User: How does an antibody grip a surface where acidic and polar side chains, costly to strip of water, lie among hydrophobic ones? My target is the fimbrial protein MyfA from Yersinia enterocolitica.

Target: EPTVINSKDISATKTVKEGGSFSVEFKATENEIVSGKLDADTPAFHLVMSDSGEHKGWNVRPTGASEGGQMVSADGTRVDLHTNELSWDNDHWWIDDGSERVEATFFLAAGDEVKAGEYQFTGRVEEYVE

Starting Fv: VH: EVQLVQSGAEVKKPGESLKISCKGSGYSFTVISIGWVRQMPGKGLEWMGIIFTSTSTTRYSPSFQGQVTISADKSITTAYLQWSSLKASDTAMYYCARYDISGPYRFGHWGQGTLVTVSS VL: DIVMTQTPLSSPVTLGQPASISCRSSQSLVQRGGKTYLYWLQQRPGQPPRLLIYEVSNRDSGVPDRFSGSGAGTDFTLKISRVEAEDVGVYYCMQYYNNLFTFGGGTKVEIK

Predicted complex (target, then binder):
């Protein structure tokens, strides 16, 4: 049996914060788009990015054929996408917004000539803290 | 051609509510951004806030957060600026303006202004 | 919060002579991708503001070429090479970052 010859109590507190609920929804808008020259800015996709956890902002990076911020048809036709809710950084959209939910509508610009076809956009959403 | 037409001048008393309007035409209102700017008599321009009509998302200048409500009604292509209780210091000219949304962020289209006078 | 400071507050100018308006920001306006969203607006007496220059140096459609913008970082300039009577009014710089705008205090251009 060891003989205790000295003792001192120790105590410290470490806080563990609640984890966030990260989610992303990206879908085509319900409106129909008819081929030809667009006479108005025309919605194409809707994005919702959510996290209750602490964060500074979001990146939305086009990937693959969509690099440059375009939707692309099977025959290779490319149409630029635009959004008002996010800023563009040469190769991706971004926003400094620490709120739990950020939404963006991506649209085709008035005056653009759009061919009939099935268009796809691919990208990556990144949540950042610094 | 894009046009923004604002509601007419208002004369109100302190404590009254008010909602002024900015009606857009020429583009689809469902994908536009409308900002509001205050100009007090003899003073410069002050940014109040913006609404993105496609998401009904608003962003307010810190000086105006909680002081006014910005909203929109897409069905009649109209944005609104609203006070629940006017103060004499709200006497000013109010402008609406819209971004050009296909490129650099710019204020290329402005309403004619709405003069609001609040006096006892 | 970005503060925009304009000088001078008033610029009386003889017709046909140049005018120069300065705008300084409290921090660099160069944001991601090297973009600088700095605008110049003109407000003639009794009229709503009108866009003159976007992204530092680009003239908006219909703006005469006697108006030019320049600058970088925190320091920006609007020049009118030859002031005309129709140029009387107040000129504002404006910056954009992250869906928020800030105006400078304005510079009045007038004919002396």
């Amino acid at each position: 049996e060891p003989t205790v010859i000295n003792s001192k109590d120790i105590s410290a507190t470490k806080t563990v914060k609640e984890g966030g609920s990260f989610s992303v929804e990206f879908k085509a808008t319900e409106n129909e788009i008819v081929s030809g020259k667009l006479d108005a800015d025309t919605p194409a996709f809707h994005l919702v990015m959510s996290d209750s956890g602490e964060h500074k902002g979001w990146n939305v990076r086009p990937t693959g054929a969509s690099e440059g911020g375009q939707m692309v048809s099977a025959d290779g036709t490319r149409v630029d996408l635009h959004t008002n809710e996010l800023s563009w950084d040469n190769d991706h959209w971004w926003i400094d917004d620490g709120s739990e939910r950020v939404e963006a509508t991506f649209f085709l610009a008035a005056g653009d000539e759009v061919k009939a076809g099935e268009y796809q956009f691919t990208g990556r959403v990144e949540e950042y803290v610094e | 051609e894009v046009q923004l037409v604002q509601s007419g001048a208002e004369v109100k008393k302190p404590g009254e509510s008010l909602k002024i309007s900015c009606k857009g035409s020429g583009y689809s209102f469902t994908v536009i951004s409308i900002g509001w700017v205050r100009q007090m008599p003899g003073k410069g321009l002050e940014w109040m806030g913006i609404i993105f009509t496609s998401t009904s998302t608003t962003r307010y200048s810190p000086s105006f957060q909680g002081q006014v409500t910005i909203s929109a009604d897409k069905s009649i292509t109209t944005a609104y600026l609203q006070w629940s209780s006017l103060k004499a210091s709200d006497t000013a000219m109010y402008y609406c303006a819209r971004y050009d949304i296909s490129g650099p962020y710019r204020f290329g289209h402005w309403g004619q202004g709405t003069l609001v006078t609040v006096s006892s | 919060d970005i503060v925009m400071t304009q000088t001078p507050l008033s610029s009386p100018v003889t017709l046909g002579q140049p005018a120069s308006i300065s705008c300084r920001s409290s921090q660099s306006l160069v944001q991601r991708g090297g973009k600088t969203y700095l605008y110049w607006l003109q407000q003639r007496p009794g009229q709503p503001p009108r866009l003159l220059i976007y992204e530092v140096s680009n003239r908006d459609s219909g703006v005469p070429d006697r108006f030019s913008g320049s600058g970088a970082g925190t320091d920006f300039t609007l020049k009118i090479s030859r002031v005309e009577a129709e140029d009387v009014g107040v000129y504002y710089c404006m910056q954009y970052y992250n869906n928020l705008f800030t105006f400078g205090g304005g510079t009045k251009v007038e004919i002396k």

Expert: It has to replace that water with polar partners while covering the greasy patches. At the start, numbering sequentially along each chain, heavy S54 and T55 hydrogen-bond to target E85, heavy R59 and light R32 form salt bridges with target D97 and D96 respectively, and light Y97 rests on target W94. All structures and outcomes here are computed predictions, not measurements.

User: Does light N98→Y improve predicted affinity?

Expert: No, predicted affinity is poorer. This CDR-L3 asparagine hydrogen-bonds to the backbone of target D96. Tyrosine may be too bulky to do so, but the variant has no reliable pose to check.

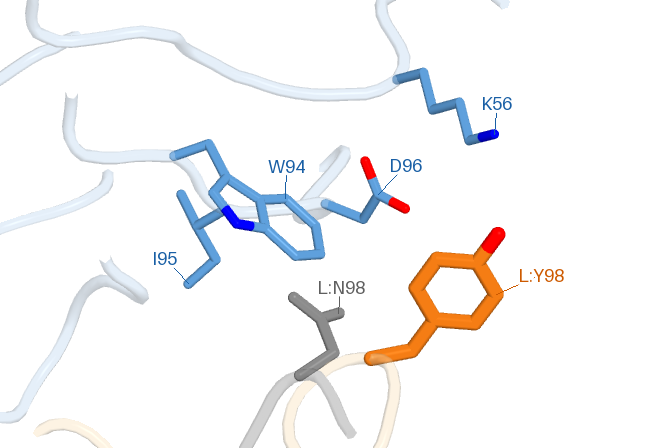
Light N98→Y near target W94, I95 and D96, with the old side chain gray, the new orange and target residues blue. Throughout, dashed lines are the polar contacts of just the one model drawn; the text goes by what most predictions agree on, which may be fewer bonds.

User: Would heavy Y99→H help or hurt?

Expert: It is predicted to hurt badly. The CDR-H3 tyrosine only grazes target N84, and the variant cannot be placed confidently, so contacts don't explain the loss.

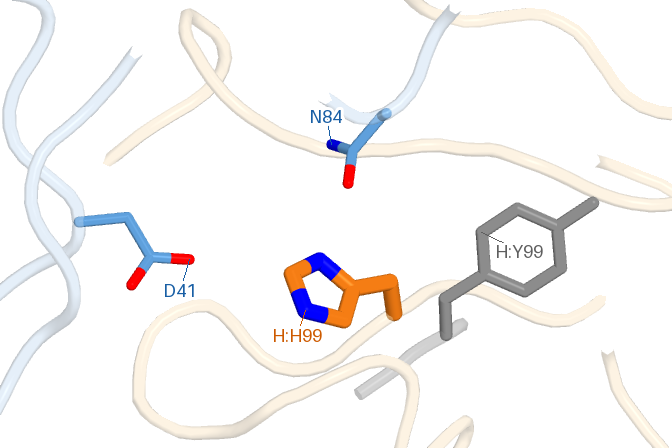
Heavy Y99→H near target D41 and N84.

User: Should I expect heavy I101→T to change binding?

Expert: Expect a slight improvement, making this the parent sequence, the one later variants build on. Isoleucine lies against target D41 and N84; threonine retains only the D41 contact. A smaller, polar group plausibly suits that acidic neighbor better.

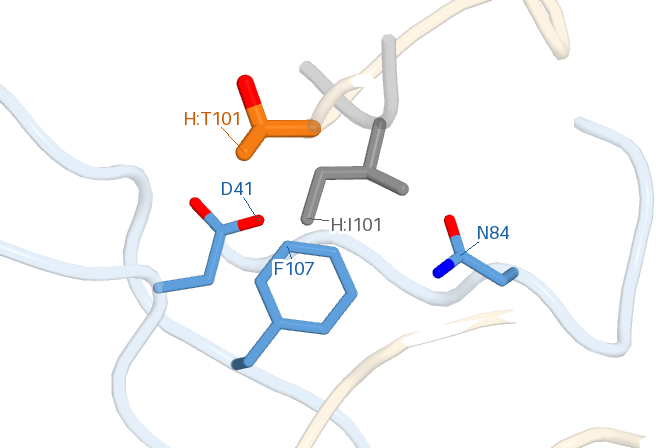
Heavy I101→T near target D41, N84 and F107.

User: Would heavy Y105→G bind better or worse than the parent sequence?

Expert: About the same, as modelled, so it isn't retained. A hydrogen bond to the backbone of target L86 disappears, perhaps offset by new CDR-H1 contacts with target D39, A40 and P43.

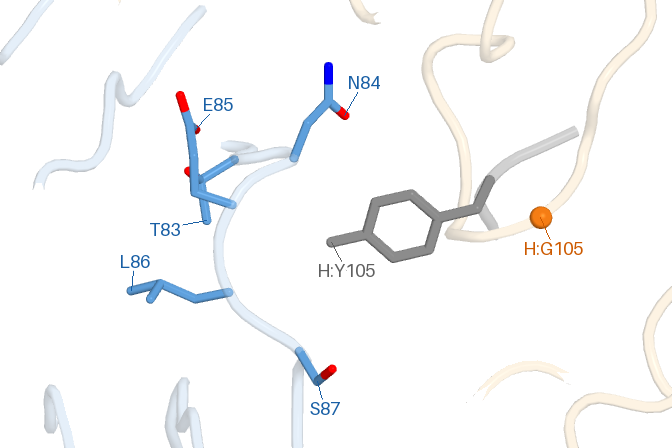
Heavy Y105→G near target E85, L86 and S87.

User: Would you keep heavy T55→S or drop it?

Expert: Either way, predicted binding holds, and threonine stays. Serine gives up packing against target E103 and A104 but still hydrogen-bonds to target E85, suggesting the hydroxyl matters more than the methyl.

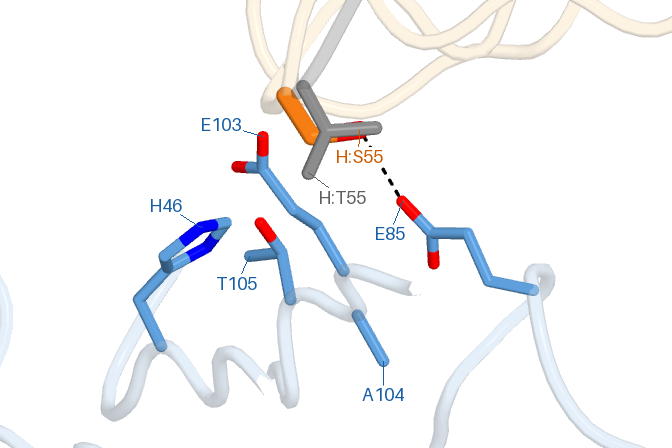
Heavy T55→S near target E85, E103 and A104.

User: Does heavy Y105→L raise modelled affinity?

Expert: No, modelled affinity is about equal, so tyrosine remains. Like glycine, leucine loses the backbone hydrogen bond to target L86 while contacts form elsewhere. That bond appears dispensable.

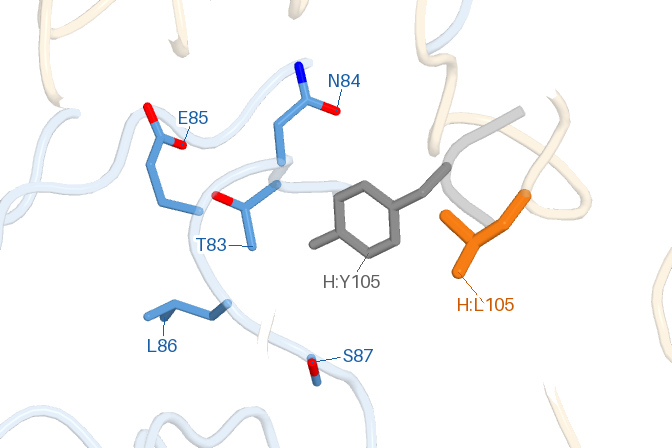
Heavy Y105→L near target E85, L86 and S87.

User: Would light N99→T help or hurt?

Expert: It helps in the prediction and joins the parent sequence. A hydrogen bond to the backbone of target E85 gives way to packing against target I95, which heavy R59 now also touches. Threonine's methyl probably suits that hydrophobic side chain.

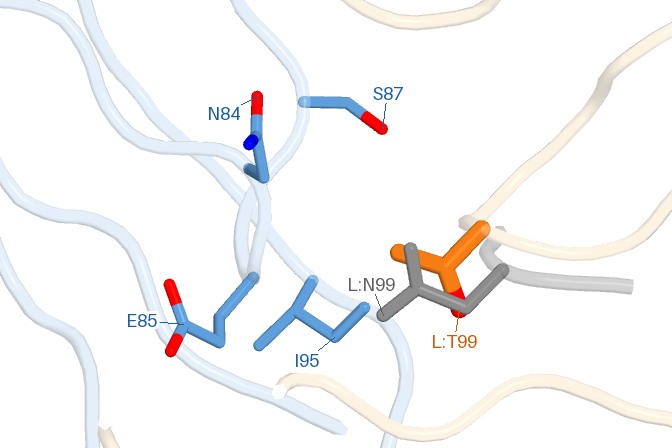
Light N99→T near target E85, S87 and I95.

User: Should heavy F52→D, heavy Y99→T and light N98→S together leave binding intact or change it?

Expert: Expect a large change for the worse, with no dependable pose. In the parent sequence, the two rings touch target N84, heavy F52 also covers target E85, and light N98 meets target W94 and D96. Aspartate might repel target E85, but no single mutation can be blamed.

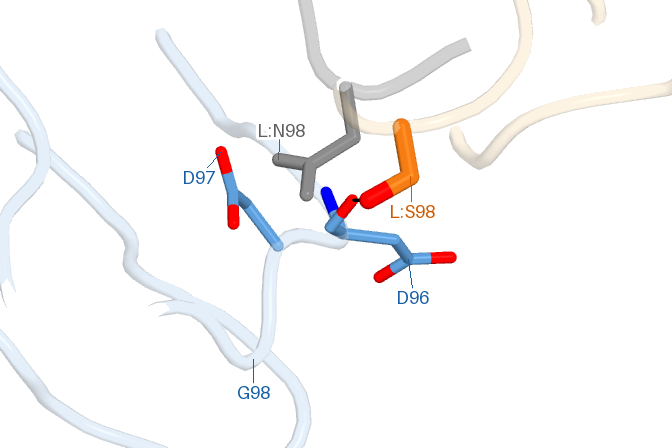
Light N98→S near target D96, D97 and G98, with the old binder laid onto the new pose.

User: Would a variant with heavy F29→Y, F52→Y and S54→Q bind better or worse?

Expert: Neither, by prediction, so the parent sequence stands. Heavy Y29 reaches target N31, and heavy Y52 preserves the ring's contacts. Heavy Q54 still touches target T105 but loses serine's hydrogen bonds to it and target E85. Gains and losses may cancel.

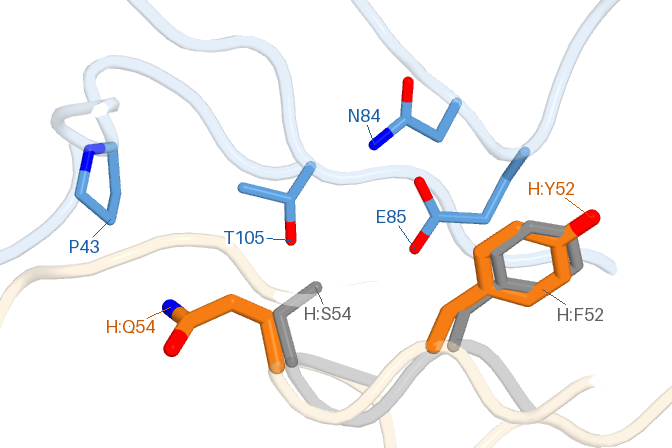
Heavy F52→Y and S54→Q near target N84, E85 and T105.

User: Would you keep or drop heavy T30→D, S102→P and P104→G together?

Expert: Keep them; predicted binding improves. Heavy P102 settles against target H82 and A109, where serine had no lasting contact. Heavy D30 just brushes target P43, and heavy G104 gives up a faint touch on target N84. The new proline packing is a plausible cause, but no variant isolates it.

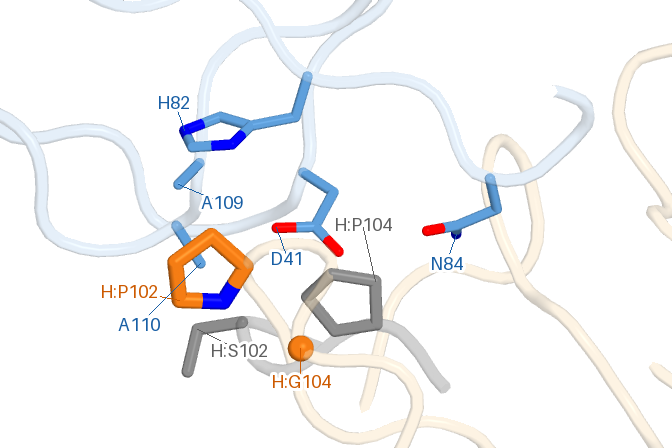
Heavy S102→P and P104→G near target H82, N84 and A109.

User: Does heavy R106→Y give better computed affinity?

Expert: No, computed affinity is about equal, and arginine stays. Neither side chain holds a steady contact with the target.

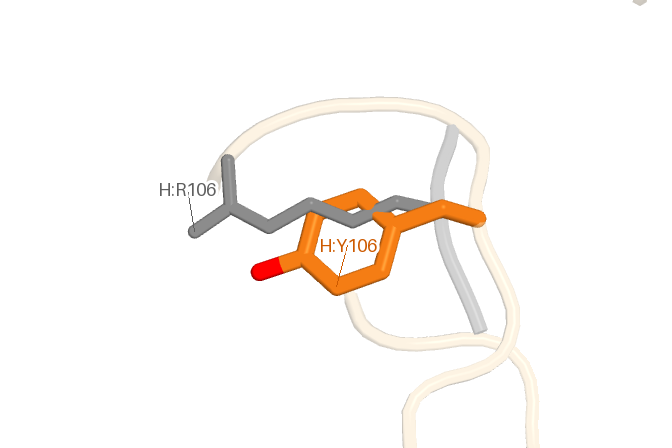
Heavy R106→Y, with no target residue close enough to draw.

User: Would heavy Y99→T alone help or hurt?

Expert: It is predicted to hurt. Target N84 loses both the ring's packing and a hydrogen bond from heavy S33, and the salt bridge between heavy R59 and target D97 breaks. The tyrosine may brace the surrounding loops.

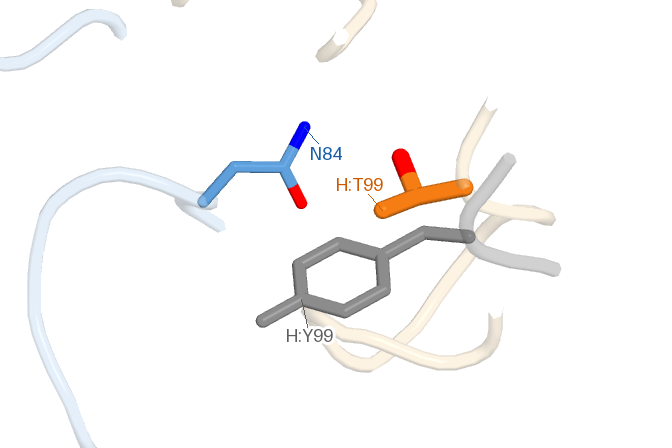
Heavy Y99→T near target N84.

User: Should I expect light N98→H to alter binding?

Expert: Probably for the worse, by prediction, so asparagine stays. Histidine still hydrogen-bonds to target D96, though no longer to its backbone. It touches target I95 while heavy R59 and light T99 lose that contact, and the salt bridge to target D97 goes. As with tyrosine, a ring may crowd this spot.

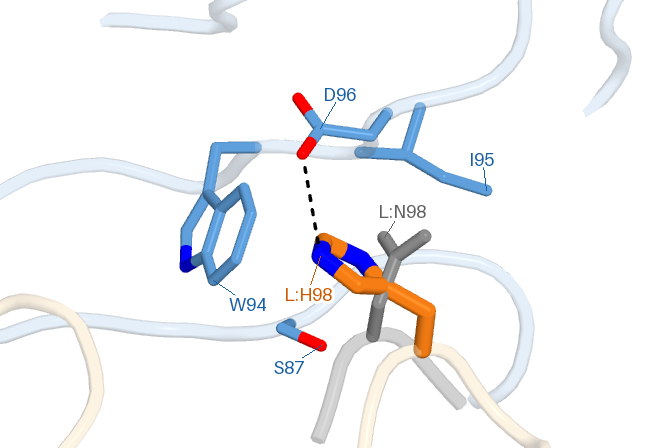
Light N98→H near target W94, I95 and D96.

User: Would light L100→R bind better or worse than the parent sequence?

Expert: Better, as modelled, and it is carried forward. Neither residue steadily touches the target, but neighboring light T99 gains packing against target L86. A loop adjustment or long-range attraction to the acidic surface could contribute; the contacts don't settle it.

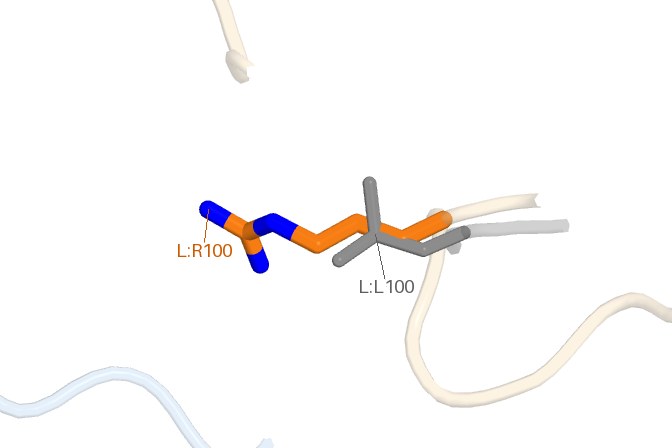
Light L100→R, with no target residue close enough to draw.

User: Would you keep heavy T55→L or drop it?

Expert: Drop it; predicted binding suffers greatly. Leucine still meets target E103 and A104 but cannot hydrogen-bond to target E85. Heavy S54 also loses its bond to that glutamate, and heavy R59 its salt bridge. Since serine is tolerated, this position seems to need a small hydroxyl side chain.

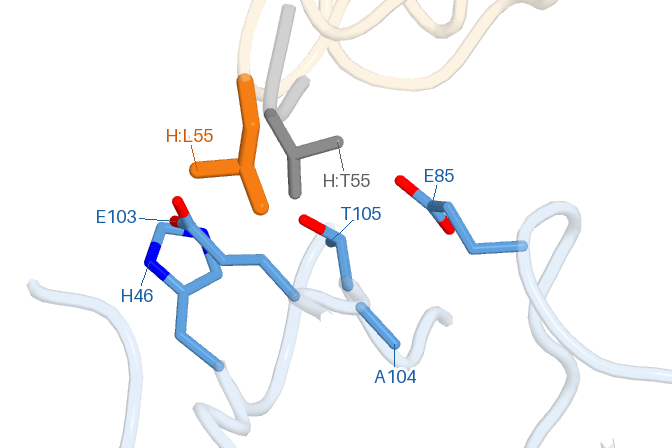
Heavy T55→L near target E85, E103 and A104.

User: Does heavy Y99→L improve predicted affinity?

Expert: No, predicted affinity is far poorer. The faint contact with target N84 vanishes, heavy P102 leaves target H82, and light T99 leaves target L86. With histidine and threonine also unfavorable, I infer that tyrosine supports the loops in a way hydrophobicity alone cannot.

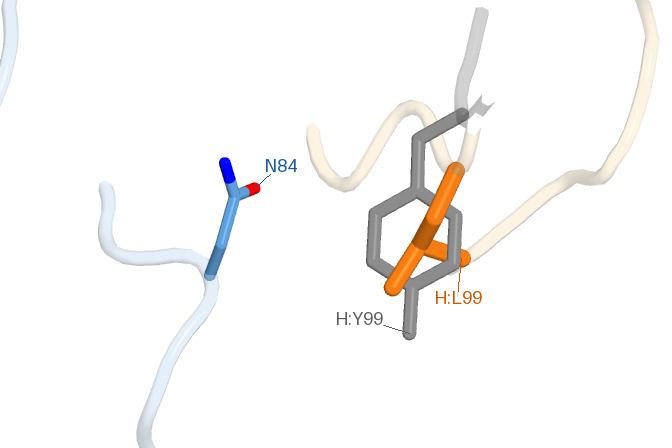
Heavy Y99→L near target N84.

User: Which design is best overall, and what does this target want?

Expert: The best carries heavy T30→D, I101→T, S102→P and P104→G with light N99→T and L100→R. It is predicted to bind far better than the start, with moderate confidence in its interface.

Final Fv: VH: EVQLVQSGAEVKKPGESLKISCKGSGYSFDVISIGWVRQMPGKGLEWMGIIFTSTSTTRYSPSFQGQVTISADKSITTAYLQWSSLKASDTAMYYCARYDTPGGYRFGHWGQGTLVTVSS VL: DIVMTQTPLSSPVTLGQPASISCRSSQSLVQRGGKTYLYWLQQRPGQPPRLLIYEVSNRDSGVPDRFSGSGAGTDFTLKISRVEAEDVGVYYCMQYYNTRFTFGGGTKVEIK

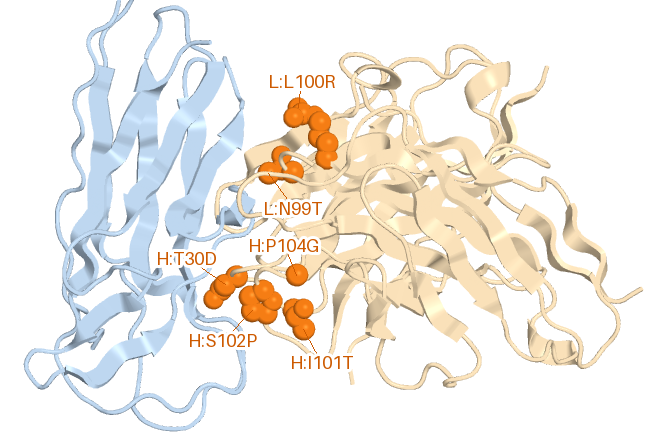
The final complex, with the target pale blue, the binder pale orange and side chains that differ from the start as orange spheres.

The predictions favor polar partners for the target's acids: a small hydroxyl side chain at heavy 55 for target E85, and asparagine at light 98 for the backbone of target D96. Light R32 and heavy R59 supply salt bridges to target D96 and D97, though no variant tests them directly.

Around these, they favor compact packing, with light T99 against target L86 and I95 and, as part of a combined change, heavy P102 against target H82, F107 and A109. Heavy V31, an aromatic ring at heavy 52 and light Y97 cover further surface. Arginine is preferred at light 100, and threonine slightly at heavy 101, while heavy 105 and 106 tolerate the substitutions tried.

They disfavor rings at light 98, leucine at heavy 55, and replacing heavy Y99, however little of the target it touches.